A leucine on a short helix, just past a pair of prolines, is the landmark of this site on ferrous iron transport protein A from Gammaproteobacteria. Together with the extended N-terminal stretch that leads up to it, it forms a largely nonpolar surface, which the binder, a nanobody, covers with both its CDR loops and its framework.

Target sequence: MSSHVNVQIPLPLAPRNQKLQVVNVTGRTETVKKLSSMGIMPNTMVEILQSADGNLIIGVGNSRIAIASSLAQKIIVQPN

Starting nanobody: QVQLQESGGGLVQPGGSLRLSCAASGRIPGRNLMSWFRQAPGKEREFVAVASWGGTETFYADSVQGRFTVSRDDAKNTVYLQMNSLKPEDTAVYYCAILLFSGGRIRGYYWGQGTQVTVSA

Computed backbone of the complex, before any changes:
């Protein structure tokens, strides 16, 4: 078994309908707190369900939330 | 199956510029993301920048936004990182990575060996 670092990407570039693990949330403390209040924090599983014109609908646990792509790019994810 | 080779690192004074290159070889699907990461001593590897195939979507870490520009030459499967206004905190080993897609899903990823960038007076 080998250990290696997965390739991380900003959430808006992730494929739809694939569960991905949040690695980090970047930006100011206010941004981190806002995303954390939505359940988006390190080790959380997220999935893009829909995307259109700068907005994403993402699944976080059993919830679906809408988020602007500009905020979503602060969410760094990796393949499962 | 895919090999990545970074180049262009070196020693530079604060305020200076460097341009990194990373060439990918091997079997590379037409849909992929090429990214730059960096790792400073004693820190975890962190995302720096990413470019989609065709160069139509680019994203940057907040710490480098406005100073670094990522671009790519798809014919050569090569990604570039133009680093301007360099600061001592940009000192790190810079890694290239490629993320491969097949059937609309992430199918694999590969890392380069890294190139050292040192920003010091």
């Amino acid at each position: 078994m080998s250990s290696h670092v997965n390739v991380q990407i900003p959430l808006p570039l992730a494929p739809r309908n694939q569960k991905l693990q949040v690695v980090n949330v970047t930006g100011r403390t206010e941004t981190v707190k806002k995303l954390s209040s939505m359940g988006i924090m390190p080790n959380t599983m997220v999935e893009i369900l829909q995307s259109a014109d700068g907005n994403l609908i993402i699944g976080v646990g059993n919830s679906r939330i809408a988020i602007a792509s500009s905020l979503a790019q602060k969410i760094i994810v990796q393949p499962n | 199956q895919v090999q990545l080779q970074e180049s262009g690192g070196g020693l530079v004074q604060p305020g200076g510029s460097l341009r990194l290159s990373c060439a990918a070889s091997g079997r590379i699907p037409g849909r992929n993301l090429m990214s730059w990461f960096r790792q400073a001593p004693g820190k975890e590897r962190e995302f720096v920048a990413v470019a989609s195939w065709g160069g139509t979507e680019t994203f940057y870490a907040d710490s480098v936004q406005g100073r670094f520009t990522v671009s790519r030459d798809d014919a050569k499967n090569t990604v570039y990182l133009q680093m301007n206004s360099l600061k001592p905190e940009d000192t790190a080993v810079y890694y290239c990575a490629i993320l491969l897609f097949s059937g609309g899903r992430i199918r694999g990823y590969y890392w380069g060996q890294g190139t050292q960038v040192t920003v010091s007076a």

All the structures and effects on binding described here are predicted by computation, and none has been measured. Numbering runs sequentially along each chain and follows no antibody scheme.

At the start, that leucine, the target's Leu13, is surrounded by the binder's Leu33, Val50, Glu57 and Phe59. The target's N-terminal stretch, around Val7, lies against the binder's Phe37, Ala97, Leu99, Tyr109 and Trp111, while the middle of CDR3 reaches over to the target's Pro15 and Gln18.

## Mutant 1: position 97

Replacing alanine 97 with phenylalanine, at the base of CDR3, is expected to hurt. The alanine's methyl group rests against the target's Val7, and with the ring in its place the complex cannot be modelled reliably. There is probably too little room for an aromatic side chain.

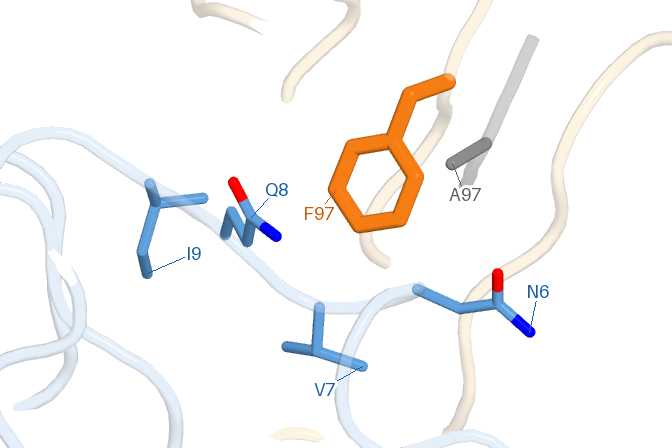
Alanine 97 to phenylalanine, with the old side chain in gray, the new one in orange and the target's Asn6, Val7, Gln8 and Ile9 in blue. The close-ups each come from a single predicted structure, whose polar contacts are dashed; the discussion ignores those that don't recur across predictions.

## Mutant 2: positions 50 and 105

Valine 50 to lysine in CDR2, together with arginine 105 to leucine in CDR3, is expected to hurt. Val50 sits on the target's Pro10 and Leu13, and Arg105 lies along its Gln18. The mutant has no dependable placement. A charge pushed against a nonpolar patch is a plausible cause, but the two effects cannot be separated.

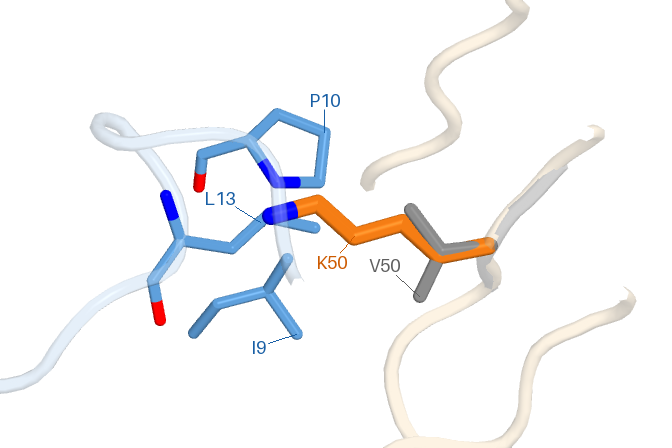
Valine 50 to lysine, overlaid on the earlier design's pose, with the target's Ile9, Pro10 and Leu13.

## Mutant 3: position 105

On its own, arginine 105 to tyrosine is expected to hurt. The arginine leans on the target's Gln18, whereas the tyrosine version yields no trustworthy complex. This polar edge of the site may suit a long, flexible side chain better than a rigid ring.

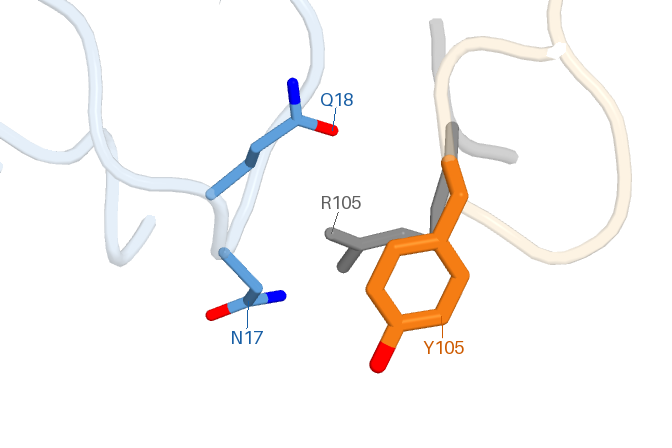
Arginine 105 to tyrosine beside the target's Asn17 and Gln18.

## Mutant 4: position 104

One step back along CDR3, glycine 104 to threonine is expected to hurt. The glycine only grazes the target's Pro15, so there is little contact to lose, yet the binding mode becomes uncertain. Perhaps the loop needs a backbone shape that a branched residue resists.

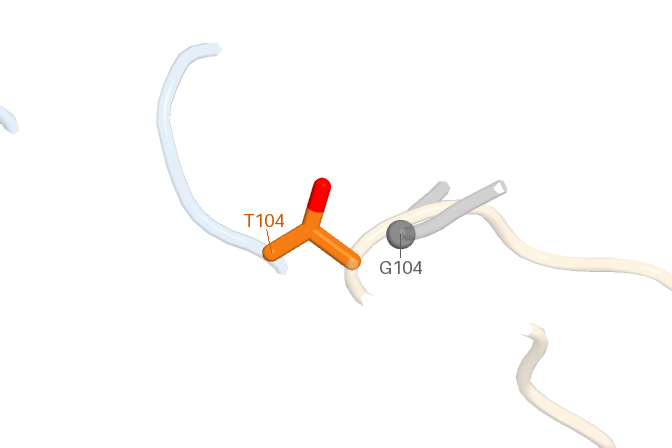
Glycine 104 to threonine, with no target residue near enough to draw.

## Mutant 5: position 57

Glutamate 57 to arginine, in CDR2, is expected to help, and this mutant replaces the starting design as the current lead. Both side chains rest on the target's Leu13, so the contacts do not explain the gain. Arginine's longer aliphatic stem may cover the leucine better, or the spot may prefer a positive charge.

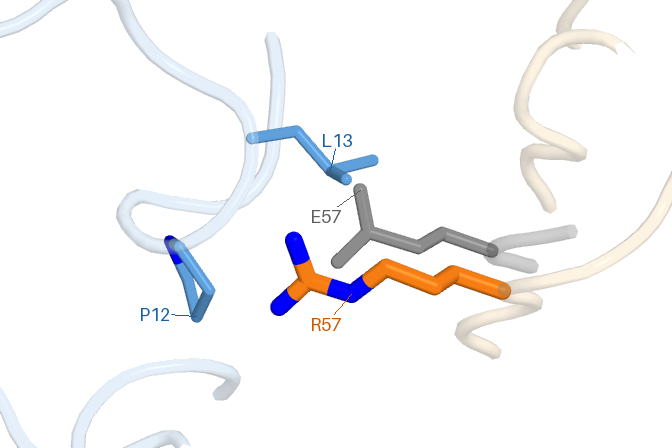
Glutamate 57 to arginine next to the target's Pro12 and Leu13.

## Mutant 6: positions 59 and 105

Pairing phenylalanine 59 to asparagine with arginine 105 to glutamine is expected to hurt badly. Phe59, in CDR2, spans the target's Pro10, Pro12, Leu13 and Gln73, while Arg105 only skims Gln18 in the current lead. No convincing complex emerges. Aromatic rings stack well on prolines, which makes the lost ring the likelier cause, though the pair does not prove it.

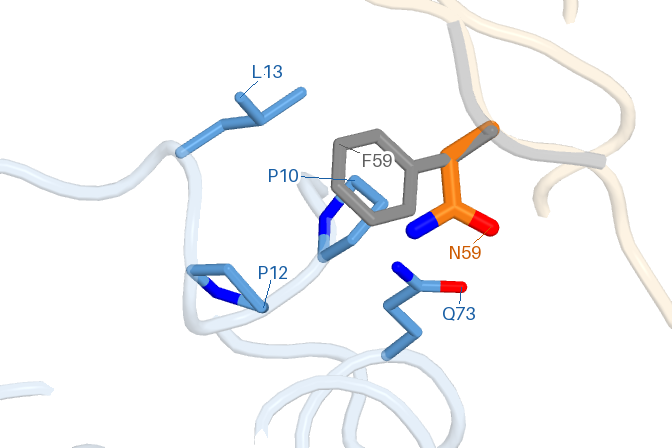
Phenylalanine 59 to asparagine among the target's Pro10, Pro12, Leu13 and Gln73.

## Mutant 7: position 57

Arginine 57 to aspartate is expected to hurt. The aspartate still touches the target's Leu13, and the binder's Ile106 even picks up a contact with the target's Gln18. Both acidic residues have now fared worse than arginine, which suggests that charge matters here, although no salt bridge accounts for it.

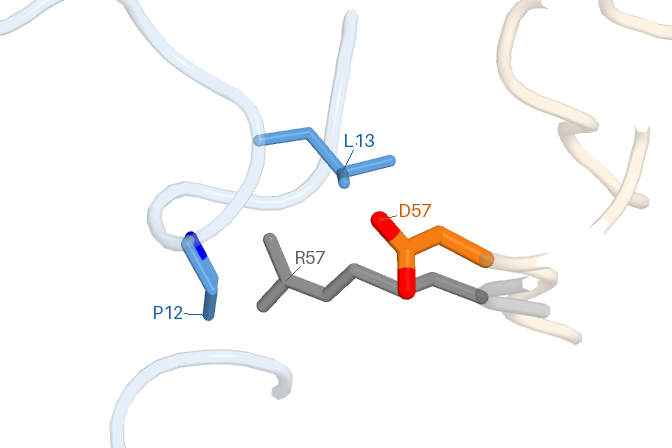
Arginine 57 to aspartate with the target's Pro12 and Leu13.

## Mutant 8: position 109

Near the end of CDR3, tyrosine 109 to phenylalanine is expected to hurt. The tyrosine lies along the target's Val5, Asn6 and Val7 and hydrogen-bonds to Asn6. With just the hydroxyl removed, the nanobody is no longer placed with confidence, hinting that this stretch favors a ring that also carries a polar group.

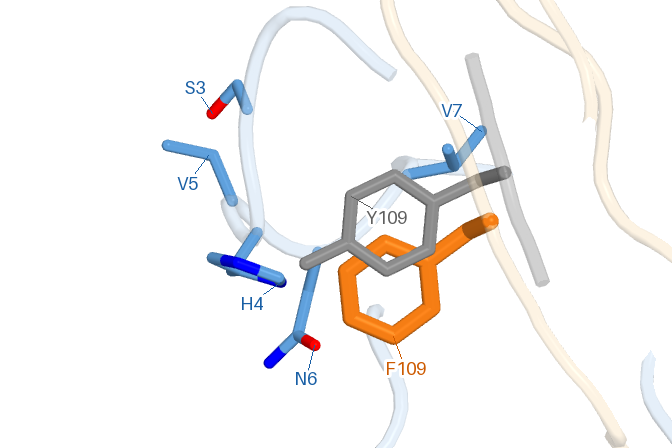
Tyrosine 109 to phenylalanine along the target's Ser3 to Val7.

## Mutant 9: positions 33 and 104

Leucine 33 to tyrosine in CDR1 and glycine 104 to tyrosine in CDR3 are together expected to hurt a great deal. Leu33 nestles against the target's Ile9 and Leu13, and Gly104 brushes its Pro15. The mutant's position on the target is unresolved. Crowding at the first site, a distorted loop at the second, or both could be responsible.

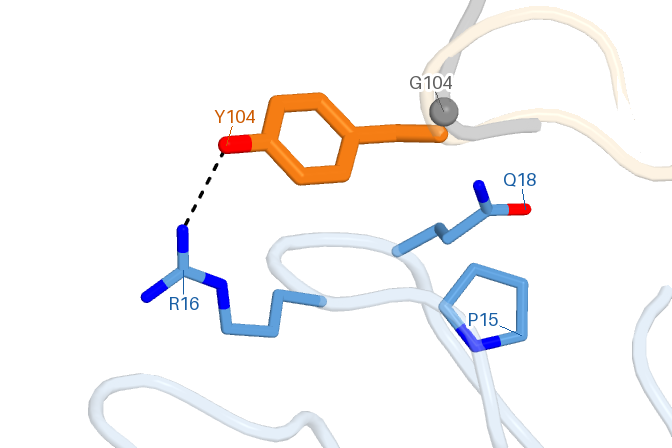
Glycine 104 to tyrosine near the target's Pro15, Arg16 and Gln18.

## Mutant 10: positions 99 and 109

Leucine 99 to threonine and tyrosine 109 to tryptophan, both in CDR3, are together expected to help a great deal. They join Arg57 in the current lead.

Leu99 presses on the target's Ile9, whereas the smaller threonine hardly reaches Val7 or Ile9. The tryptophan gives up the tyrosine's contact with Val5 and its hydrogen bond to Asn6, but still covers Asn6 and Val7 and extends to Pro79, near the target's C-terminus. Elsewhere, the binder's Arg105 gains a hydrogen bond to the backbone of the target's Asn17, while its Ala97 and Trp111 lose touch with Val7. An indole bridging the two ends of the target chain is an attractive explanation, but this mutant alone cannot divide the credit.

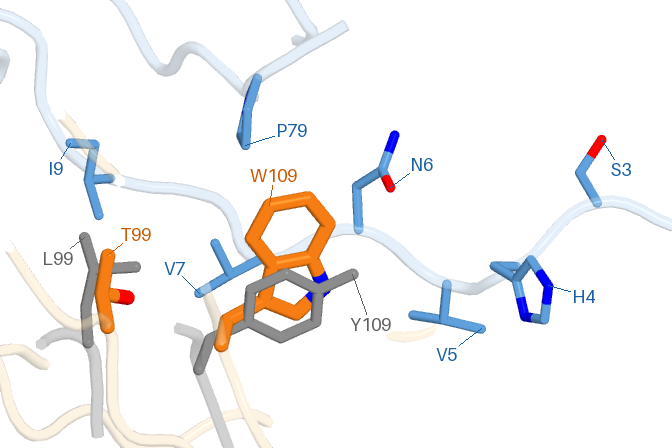
Tyrosine 109 to tryptophan and leucine 99 to threonine, with the target's Ser3 to Val7, Ile9 and Pro79.

## Mutant 11: position 59

Phenylalanine 59 to methionine is expected to hurt. Methionine meets the same target residues, Pro10, Pro12, Leu13 and Gln73, so no missing partner explains the result. A flat, rigid ring presumably fits the prolines better than a flexible chain.

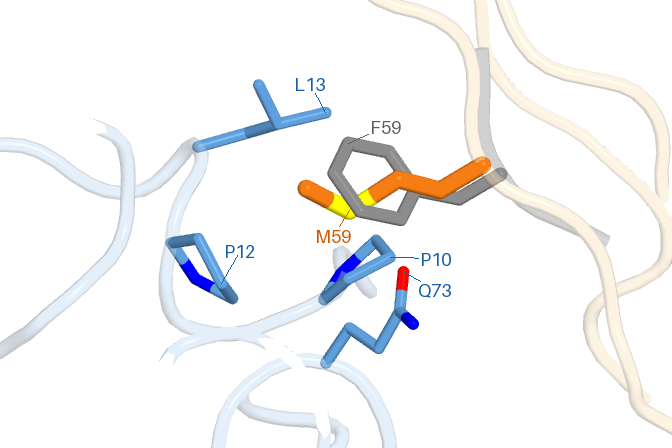
Phenylalanine 59 to methionine against the target's Pro10, Pro12, Leu13 and Gln73.

## Mutant 12: positions 99 and 104

Threonine 99 to serine, combined with glycine 104 to alanine, is expected to hurt severely. Thr99 makes only glancing contact with the target's Val7 and Ile9, as Gly104 does with Pro15 and Arg16, yet the mutant gives no reliable complex. Such light contacts hardly explain so large an effect, and either replacement may instead disturb the shape of CDR3.

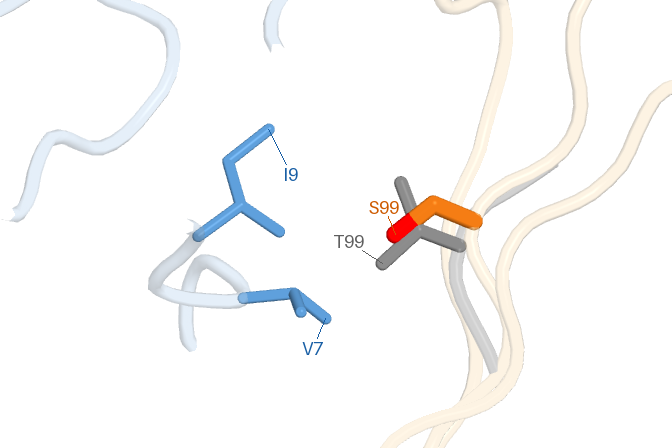
Threonine 99 to serine near the target's Val7 and Ile9.

## Mutant 13: position 106

In CDR3, isoleucine 106 to leucine is expected to hurt. Leucine keeps the contact with the target's Pro15 and the backbone hydrogen bond to Gln18, and it also touches Pro79. However, the binder's neighboring Arg105 loses its hydrogen bond to the target's Asn17 backbone, so moving the side-chain branch may nudge the loop out of place.

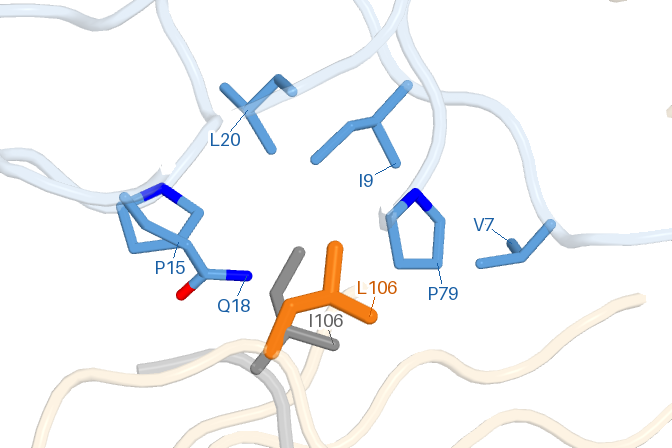
Isoleucine 106 to leucine amid the target's Val7, Ile9, Pro15, Gln18, Leu20 and Pro79.

## Mutant 14: position 108

Glycine 108 to arginine, also in CDR3, is expected to help and is carried into the current lead. Neither residue makes lasting contact with the target, so the interface offers no direct explanation. A less flexible backbone or a longer-range effect of the charge is possible.

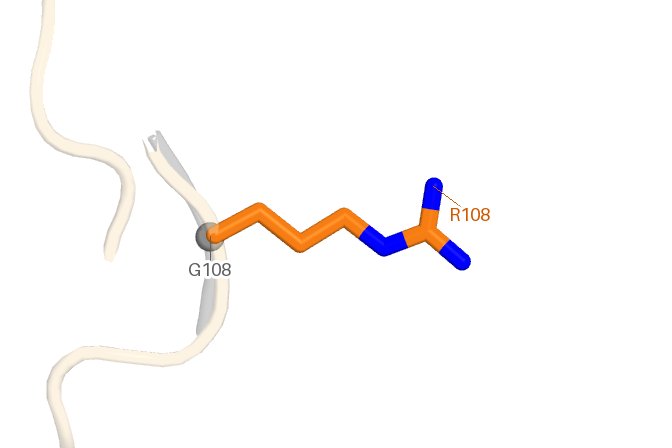
Glycine 108 to arginine, with no target residue close enough to show.

## Mutant 15: position 59

Changing phenylalanine 59 to leucine is expected to hurt. The target's Pro10, Pro12, Leu13 and Gln73 all stay in contact, and the binder's Asp62 adds packing against the target's Lys74. As with methionine, being hydrophobic seems insufficient, and the broad aromatic face is probably what suits this patch.

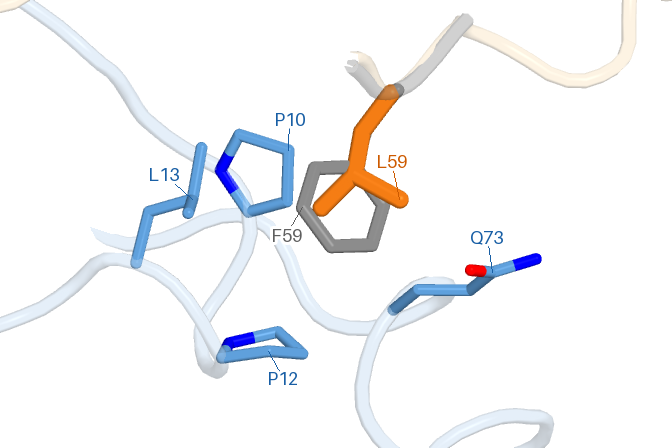
Phenylalanine 59 to leucine facing the target's Pro10, Pro12, Leu13 and Gln73.

## Mutant 16: position 109

Returning tryptophan 109 to tyrosine is expected to hurt sharply. In the current lead, the tryptophan hydrogen-bonds to the backbone of the target's Val5 and lies on Asn6, Val7 and Pro79. Tyrosine recovers its bond to Asn6 but loses both the Val5 bond and Pro79, and a new contact between the binder's Asp62 and the target's Gly27 does not compensate. Because Thr99 stays in place, this mutant isolates the tryptophan as a major predicted contributor.

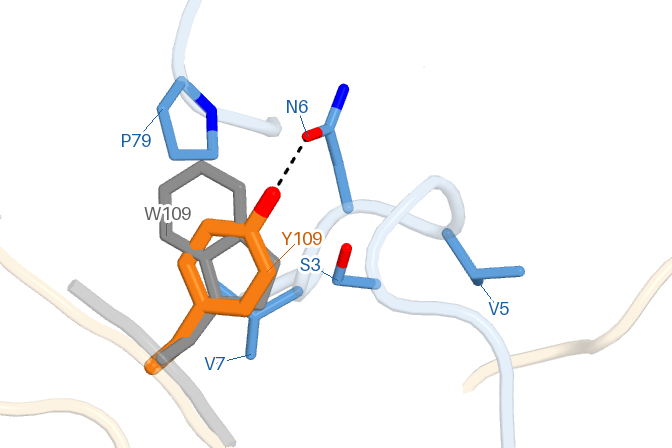
Tryptophan 109 to tyrosine with the target's Ser3, Val5, Asn6, Val7 and Pro79.

## Mutant 17: position 33

In CDR1, leucine 33 to isoleucine is expected to hurt. Leucine touches both Ile9 and Leu13 of the target, while isoleucine keeps only Leu13, and the binder's framework Arg45 also comes away from the target's Val5. Branching nearer the backbone apparently leaves the side chain less able to span the patch.

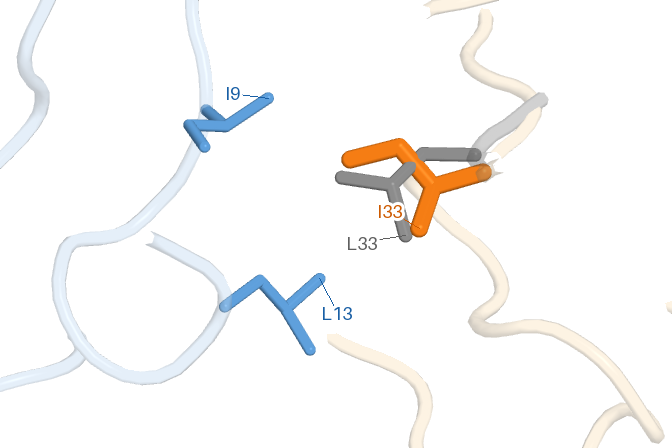
Leucine 33 to isoleucine beside the target's Ile9 and Leu13.

## Mutant 18: position 109

Tryptophan 109 to methionine is expected to hurt greatly. Methionine settles on the target's Val7 and Gln8, abandoning Asn6, Pro79 and the hydrogen bond to Val5. The binder's Ile106 gains contact with Val7, but its Phe37 loses Val7, its Arg45 loses Val5, and its Arg105 no longer bonds to Asn17. These scattered losses suggest that the indole helps hold the target's N-terminal stretch against the rest of the nanobody.

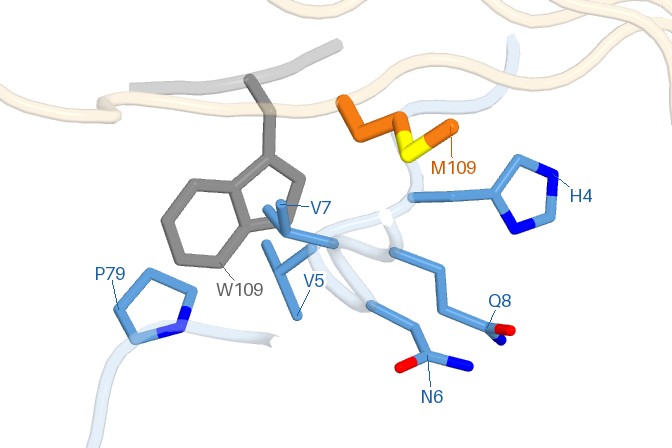
Tryptophan 109 to methionine with the target's His4 to Gln8 and Pro79.

## Mutant 19: positions 57 and 106

Taken together, arginine 57 to tyrosine and isoleucine 106 to methionine are expected to hurt. In the current lead, Arg57 hydrogen-bonds to the backbone of the target's Pro12. Tyrosine trades this for a bond to Gln73 while staying on Leu13. Methionine keeps the isoleucine's contacts with the target's Pro15, Pro79 and Gln18 and adds Ile9. The contacts give no clear reason for the decline, and neither replacement can be singled out.

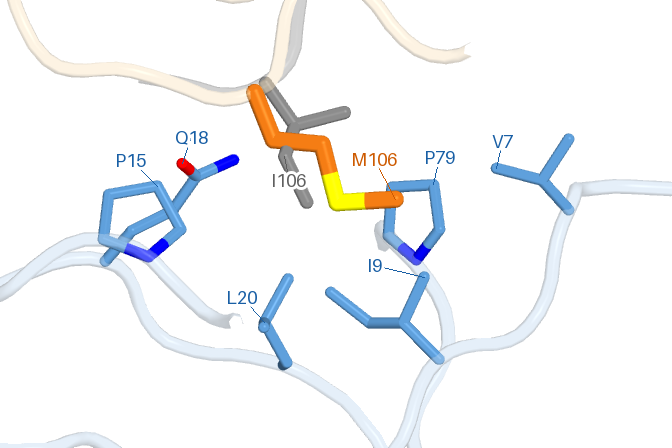
Isoleucine 106 to methionine amid the target's Val7, Ile9, Pro15, Gln18, Leu20 and Pro79.

## The resulting design

The best design overall is mutant 14, which carries glutamate 57 to arginine, leucine 99 to threonine, glycine 108 to arginine and tyrosine 109 to tryptophan. It is predicted to be far better than the starting nanobody, and its interface is modelled with confidence.

Final sequence: QVQLQESGGGLVQPGGSLRLSCAASGRIPGRNLMSWFRQAPGKEREFVAVASWGGTRTFYADSVQGRFTVSRDDAKNTVYLQMNSLKPEDTAVYYCAITLFSGGRIRRWYWGQGTQVTVSA

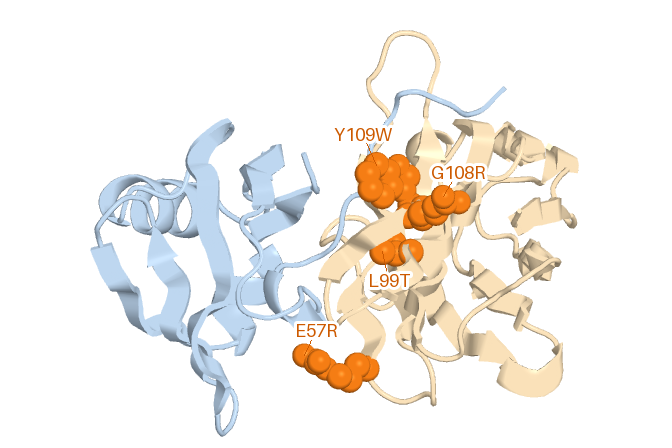
The whole final complex, with the target in pale blue, the binder in pale orange and the side chains that differ from the start as orange spheres.

## What this target wants

The predictions favor aromatic anchors at binder positions 59 and 109. Phenylalanine at 59 covers the target's Pro10, Pro12 and Leu13, and neither methionine nor leucine matches it. Tryptophan at 109 links the target's N-terminal stretch to Pro79 and bonds to the Val5 backbone, with tyrosine and methionine far behind. Around these anchors, the models favor the binder's existing aliphatic residues, Leu33, Val50 and Ile106, and at 33 and 106 even an isomer is expected to hurt.

At the rim, the predictions prefer arginine over an acidic residue at 57, over tyrosine at 105 and, for unclear reasons, over glycine at 108. Threonine at 99 is compatible with the tryptophan, though its own contribution is never isolated. The things to avoid are bulk at 97 and, more tentatively, a charge at 50. Glycine is best kept at 104, since every mutant that replaces it, alone or in a pair, is expected to bind less well.